# Design review: a minibinder for NusB

The target is the bacterial transcription antitermination protein NusB.

Target sequence: MVKGSRHKARQAAVQALYQWQLTQQAPGDIEDHFILDHAMDDVDVEYFHHLVREIPLHRHELDDHIIPHLDRDLSEVDPVERAILRLGTFEFEFHPEIPYKVVLDEAVELAKTFGAEHGHKYVNAILDKVALDLRAQEVRAERSSA

Starting binder sequence: MMTDEEIVRETRKIVKEFAKRLGRESPEFINRVTRYHVPPARILKEKGASSKEILRFLYFNLLN

In silico complex, binder last:
Amino acid sequence: MVKGSRHKARQAAVQALYQWQLTQQAPGDIEDHFILDHAMDDVDVEYFHHLVREIPLHRHELDDHIIPHLDRDLSEVDPVERAILRLGTFEFEFHPEIPYKVVLDEAVELAKTFGAEHGHKYVNAILDKVALDLRAQEVRAERSSA
Amino acid sequence: MMTDEEIVRETRKIVKEFAKRLGRESPEFINRVTRYHVPPARILKEKGASSKEILRFLYFNLLN
């Protein structure tokens, strides 16, 4: 059968993670609502489930990779941008099969979809630095061929 | 600044628009989704969130 979109799964995950960050409600309860009550026809539901379950479990590790590159406390970063940063960092760390440029491009597109005009540049700047930490070999190879 | 009554009223308005966009305008669906979103909106209020922040949450999760 045809698999749903991972891009749409990331979009839905940002919405679920936004709620989780603001409310501290259980991620599984938030996820169940999206599956039951949102239009998930074109969504890769397995990947959505994976993101919403795993990212909160790894929150502290993900934040440890993000915080060194911030000019402010993570709590002062816009909650939508915060969710996108956590998602992108998660993919850098736990999904080496996804090229780092794809992770970065997808995160920037999420920021454009959900954010104000300045948010995608901020997301790009931070995740570019995180990629140097988590995908160093891949980043160096790409920069050498340019 | 939003009262509990205002939270319910505003949530229902946003849910009705969500239901319209999905083509799922049954009263049963609208009531269920409203009931789901009132508690998180109330949590935000109790944490000191402004009316703007509560409405942003509702709009972001339901309408974009």

All structures and binding effects described here are predicted by computation, and none is measured in a laboratory.

## L44K

Binder L44, in helix 2, rests against target L22 and T23. With L44K in place, predicted binding is far weaker than for the starting design, which remains the incumbent. The variant cannot be placed reliably on the target. Lysine probably brings a charge into a spot that needs nonpolar packing.

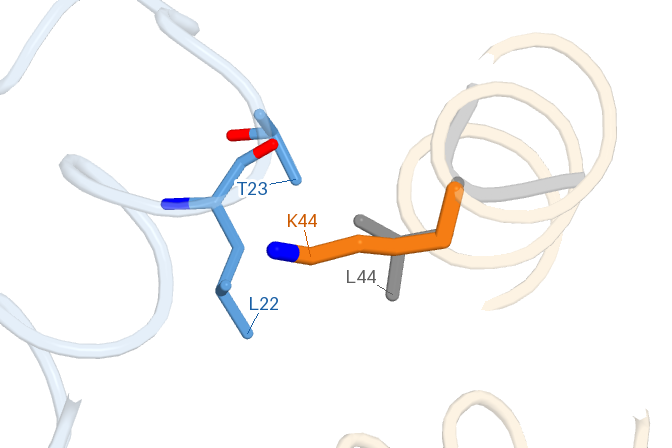
L44K laid onto the earlier design's pose beside target L22 and T23, with the old side chain gray, the new one orange and target residues blue. Here and below, any dashes link polar atoms that lie close in one sampled model; the discussion ignores those that don't recur across predictions.

## V33H

Binder V33, also in helix 2, sits against target D37. The binder with V33H is a far weaker predicted hit than the incumbent. The histidine still meets target D37 and binder F57 gains target T23, but binder F29 loses its contact with D37. The larger, more polar ring may crowd this patch.

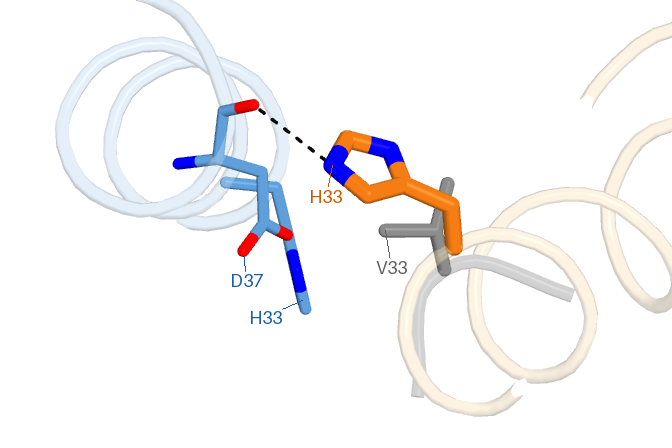
V33H with target H33 and D37.

## F29L

The ring of binder F29, a turn earlier in helix 2, also lies on target D37. When it comes to F29L, modelled binding gets worse. Leucine finds no lasting contact, and binder F60 loses target V14. The shorter side chain apparently lacks the reach of the ring.

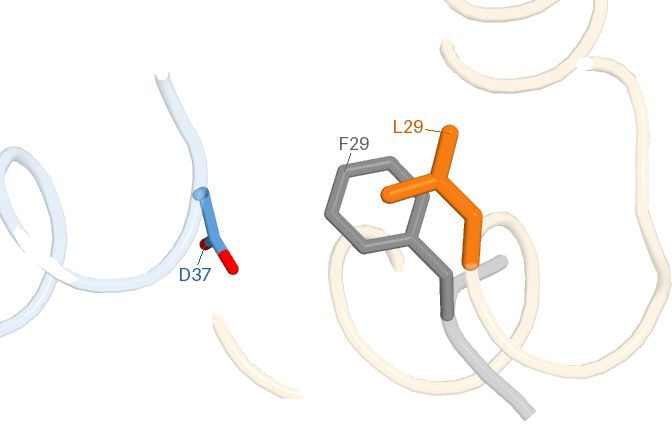
F29L with target D37.

## Y36R

Binder Y36, in helix 2, hydrogen-bonds to target Q19 and leans on target H33. The Y36R variant's predicted grip is looser than the incumbent's. Arginine lies along target H33 and L36 and forms a salt bridge with target D37, but the bond to Q19 is gone. In the binder, F29 and H37 also disengage, while L63 gains target F114. The new charge pair seems not to repay those losses.

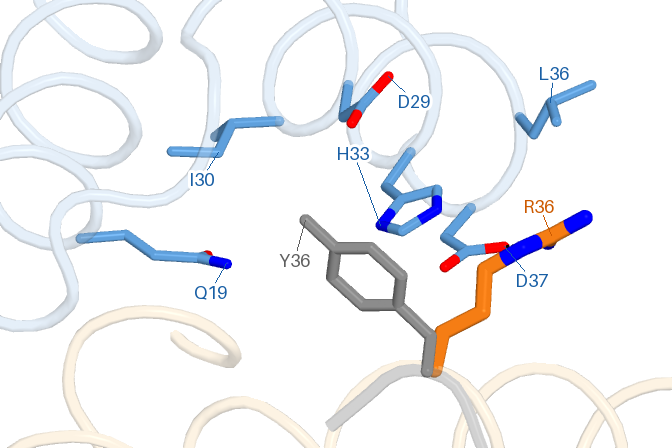
Y36R with target Q19, D29, I30, H33, L36 and D37.

## F18Y

Binder F18 reaches from helix 1 to H38 in a target loop. For the F18Y variant, we'd expect binding to be weaker than the incumbent's. Tyrosine leaves target H38 and only grazes target D37 and A39. Its added hydroxyl may be hard to accommodate without moving the ring.

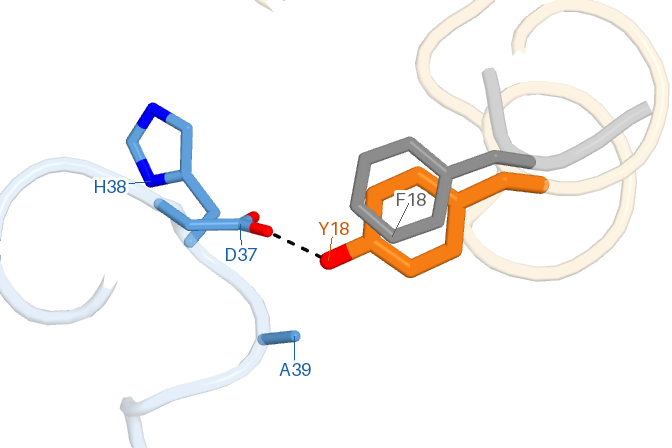
F18Y with target D37, H38 and A39.

## F60D

Binder F60, in helix 3, nestles among target V14, Q15, Y18, V80 and F114, and its backbone hydrogen-bonds to Q15. With F60D in place, computed binding is far weaker than for the incumbent. No dependable bound arrangement emerges. Aspartate is likely too small to fill this largely hydrophobic pocket, and its charge would be costly to bury.

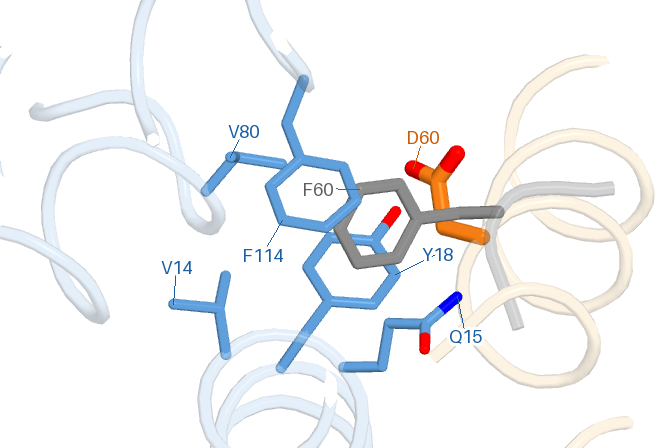
F60D laid onto the earlier design's pose, with target V14, Q15, Y18, V80 and F114.

## R24E

Binder R24, in the loop between helices 1 and 2, only brushes target L36 and D37. The R24E binder is predicted to be a far weaker hit than the incumbent. Glutamate holds no stable contact, and binder H37 parts from target H33, although binder R32 and P40 gain contacts. Repulsion from target D37 is a plausible cause, but the faint original contacts alone do not explain so large a drop.

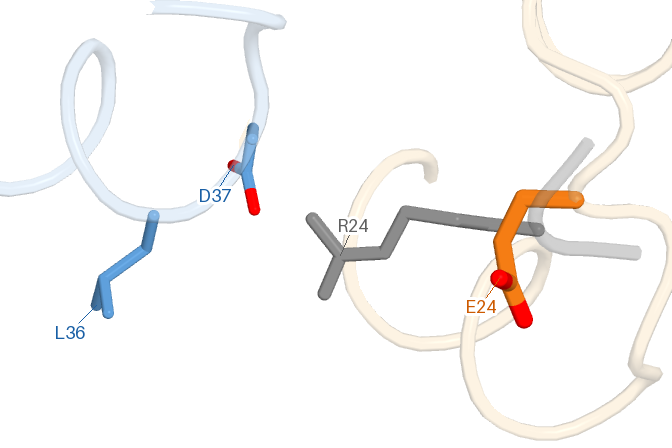
R24E with target L36 and D37.

## F29Y

This replacement adds a hydroxyl to binder F29, the helix 2 ring lying on target D37. With F29Y, predicted binding gets worse. Tyrosine hydrogen-bonds to the backbone of target D37, while binder H37 loses both its hydrogen bond and its packing with target H33. That loss may outweigh the new bond.

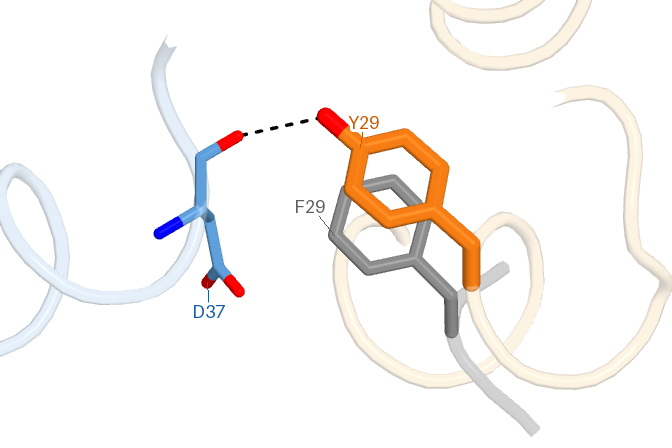
F29Y with target D37.

## N64E

Binder N64, the last residue of the chain, makes only glancing contact with target Q15 and F114. The N64E variant's modelled grip is about as tight as before, and the replacement is not kept. Glutamate settles against target F114, but the chain end is probably exposed enough to accept either side chain.

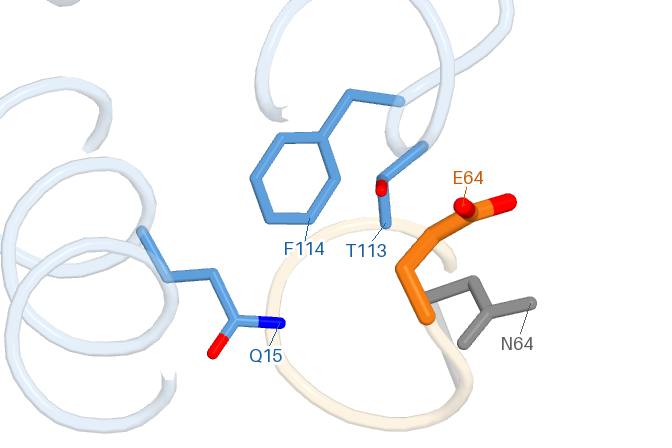
N64E with target Q15, T113 and F114.

## R56Y

Binder R56, in helix 3, forms a salt bridge with target D78. For the R56Y variant, we'd expect weaker binding than the incumbent's. Tyrosine rests on target Y18 instead, which seems a poor exchange for the charge pair. The starting design is still the incumbent.

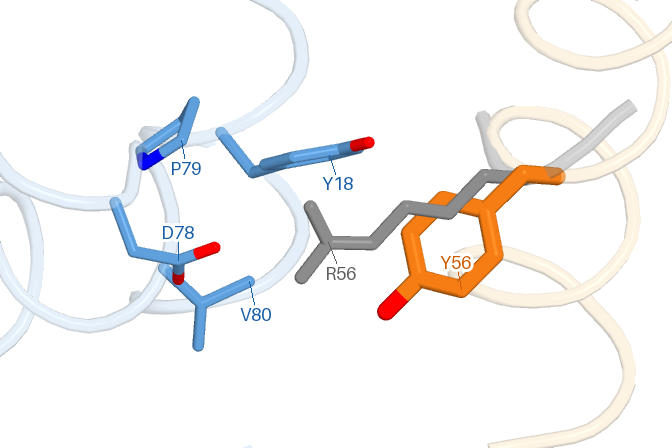
R56Y with target Y18, D78, P79 and V80.

## N61M

Binder N61, in helix 3, hydrogen-bonds to target Q19 and, through its backbone, to target H38. With N61M in place, predicted binding is far stronger, and this variant becomes the incumbent.

Methionine gives up those bonds to fit against target Q15, Q19 and F34. Binder P40, K47 and L63 gain packing with target Q19, T23 and F114 respectively, while binder F60 loses target V14. The likely gain is the burial of nonpolar surface: the target's glutamines have polar tips, but their carbon stems can support a hydrophobic neighbor.

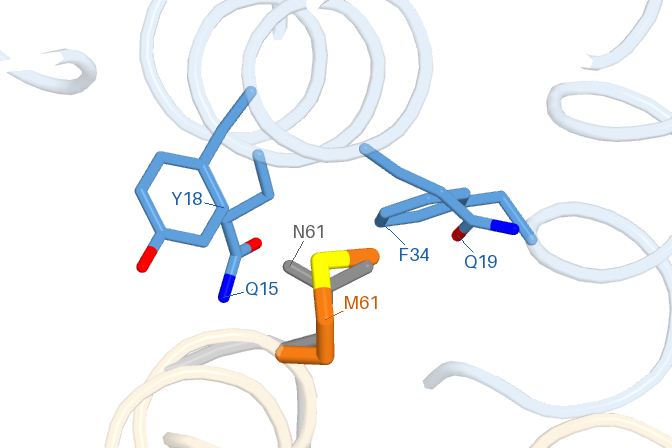
N61M with target Q15, Y18, Q19 and F34.

## A41V

Binder A41 lies in helix 2 and has no persistent contact with the target. The binder with A41V added is a weaker predicted hit than the N61M incumbent. Valine makes no steady contact either, and binder F29 slips off target D37. The contacts give no direct explanation, though a bulkier, beta-branched residue may disturb the binder's own helix packing.

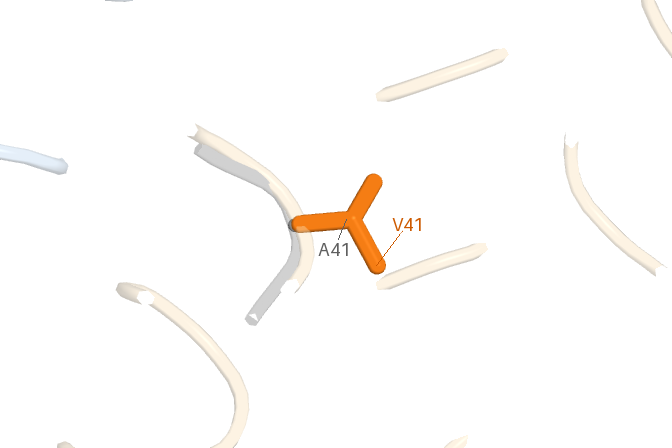
A41V, with no target residue close enough to be drawn.

## H37Y

Binder H37, in helix 2, hydrogen-bonds to target H33 in the starting design but only skims it in the incumbent. When it comes to H37Y, computed binding gets better, and N61M+H37Y becomes the incumbent.

Tyrosine lies against target H33 and hydrogen-bonds to both it and target H38. Binder L22 regains target A39, binder P40 shifts from target Q19 to Q25, binder K47 leaves target T23, and binder N64 takes over from L63 on target F114. The longer side chain probably helps by spanning a gap that histidine covers poorly.

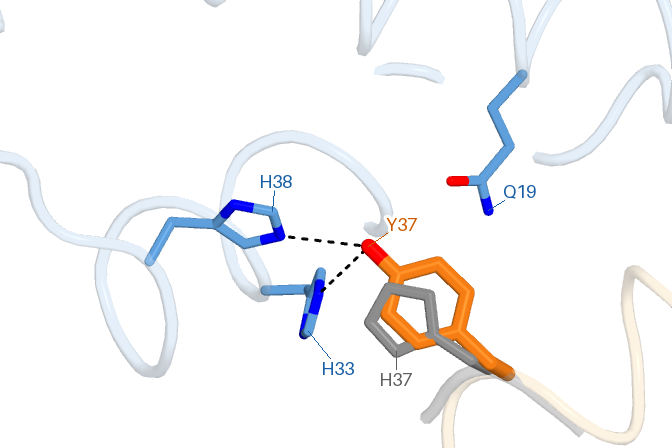
H37Y with target Q19, H33 and H38.

## M61I

Binder M61, in helix 3, contacts target Q15, Q19 and F34. The M61I variant's predicted grip is neither clearly tighter nor looser, so methionine stays. Isoleucine retains only target Q15, and binder Y37 loses target H33. Meanwhile binder F57 gains target L22 and T23, and binder F18 gains target D37. These shifts may offset each other, and hydrophobic character seems to matter more here than exact shape.

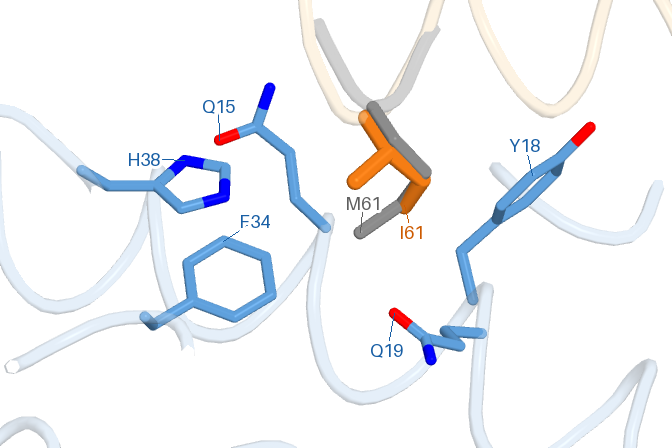
M61I with target Q15, Y18, Q19, F34 and H38.

## F57S

Binder F57, in helix 3, covers target Y18 and Q19 in the incumbent. For the F57S variant, we'd expect binding to be weaker. Serine touches and hydrogen-bonds to target Y18, but binder M61 moves off target Q15 and F34 and onto Y18, among other shifts. The large ring likely both buries target surface and holds the neighboring methionine in position.

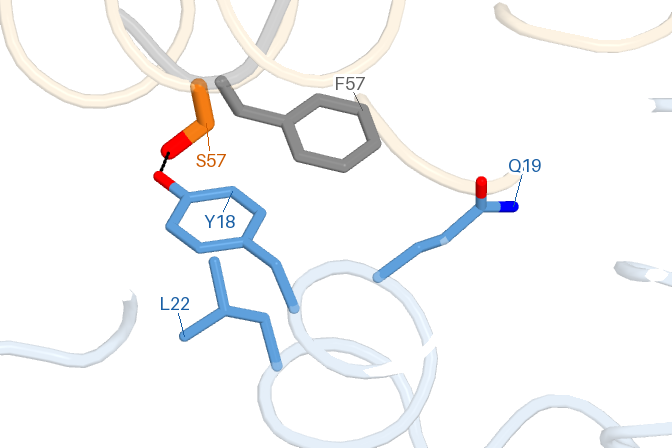
F57S with target Y18, Q19 and L22.

## F29Y on N61M+H37Y

Binder F29 still lies on target D37, now in a binder with tyrosine at position 37. With F29Y in place, predicted binding is about the same as for the incumbent, which keeps its phenylalanine. The new tyrosine retains the packing on target D37, and both it and binder R24 hydrogen-bond to that residue's backbone. Binder L22 loses target A39.

This time binder position 37 stays on target H33, which may be why the earlier penalty disappears. The effect of a replacement can depend on the rest of the sequence.

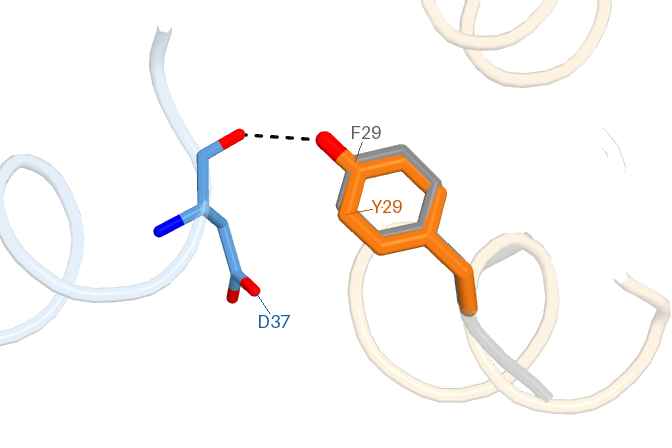
F29Y in the N61M+H37Y binder, with target D37.

## V33D

Binder V33 remains in contact with target D37 from helix 2. The V33D binder is modelled as a weaker hit than the incumbent. Aspartate hydrogen-bonds to target H33 but puts its negative charge close to target D37. Binder Y37 loses its bonds to target H33 and H38, and binder L22 leaves target A39. Repulsion and these losses probably outweigh new contacts made by binder F18 and R24.

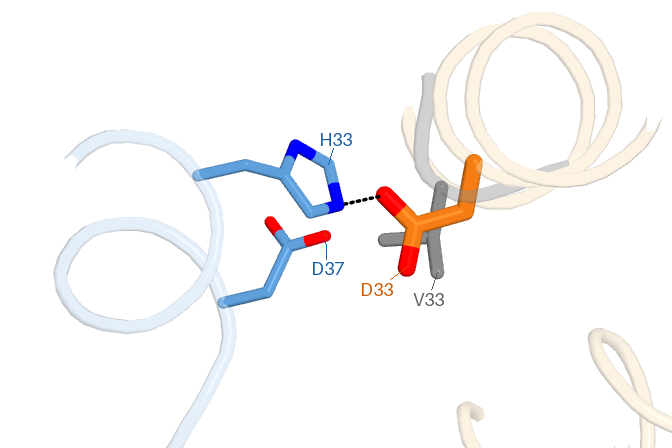
V33D with target H33 and D37.

## Y37N

Binder Y37, in helix 2, bridges target H33 and H38 with hydrogen bonds and rests on H33. With Y37N, predicted binding gets worse, and tyrosine is retained. Asparagine scarcely reaches target D37 and engages neither histidine. Binder Y36 trades its bond to target Q19 for packing on target L36 and D37, and binder L22 and P40 lose contacts. Hydrogen-bonding ability seems insufficient here without the length of the ring.

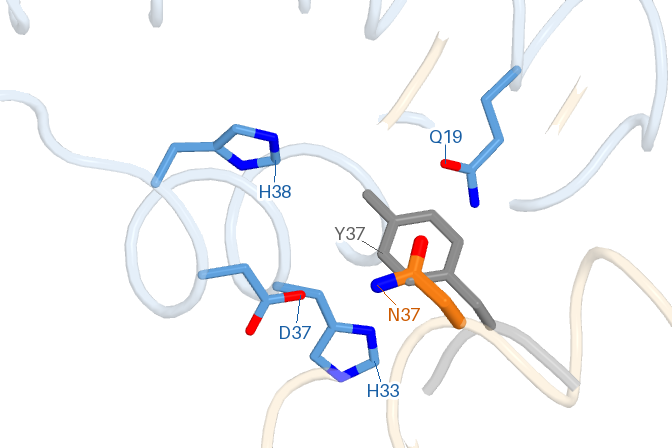
Y37N with target Q19, H33, D37 and H38.

## The final design: N61M+H37Y

The best design overall is N61M+H37Y. It is predicted to bind far more strongly than the starting design, and its interface is modelled with confidence.

Final binder sequence: MMTDEEIVRETRKIVKEFAKRLGRESPEFINRVTRYYVPPARILKEKGASSKEILRFLYFMLLN

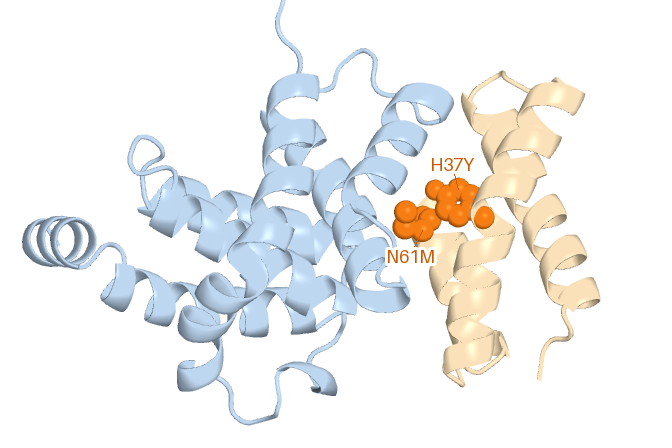
The whole final complex, with the target pale blue, the binder pale orange and the side chains of N61M+H37Y as orange spheres.

## What NusB wants from a binder

On binder helix 3, the predictions favor a hydrophobic cluster: F60 in the pocket formed by target Q15, Y18, V80 and F114, F57 over target Y18 and Q19, and methionine or isoleucine at 61. Arginine is preferred to tyrosine at binder position 56, although its salt bridge is not a feature of the final interface.

On binder helix 2, they favor tyrosines at 36 and 37, which combine packing with hydrogen bonds to target Q19, H33 and H38. Leucine at 44 suits target L22, while a small nonpolar residue at 33 and an aromatic ring at 29 suit the surface around target D37. Binder R32, P40, I43 and K47 also contact the target, but their preferences are untested. Elsewhere in the binder, the predictions favor keeping F18, R24 and the small A41, while position 64 tolerates glutamate.

They disfavor charge at binder positions 44 and 60, acidic residues at 24 and 33 near target D37, histidine at 33, and smaller side chains in place of the interface rings. A new hydrogen bond or salt bridge is no assurance of better predicted binding, especially when neighboring residues lose their contacts along the way.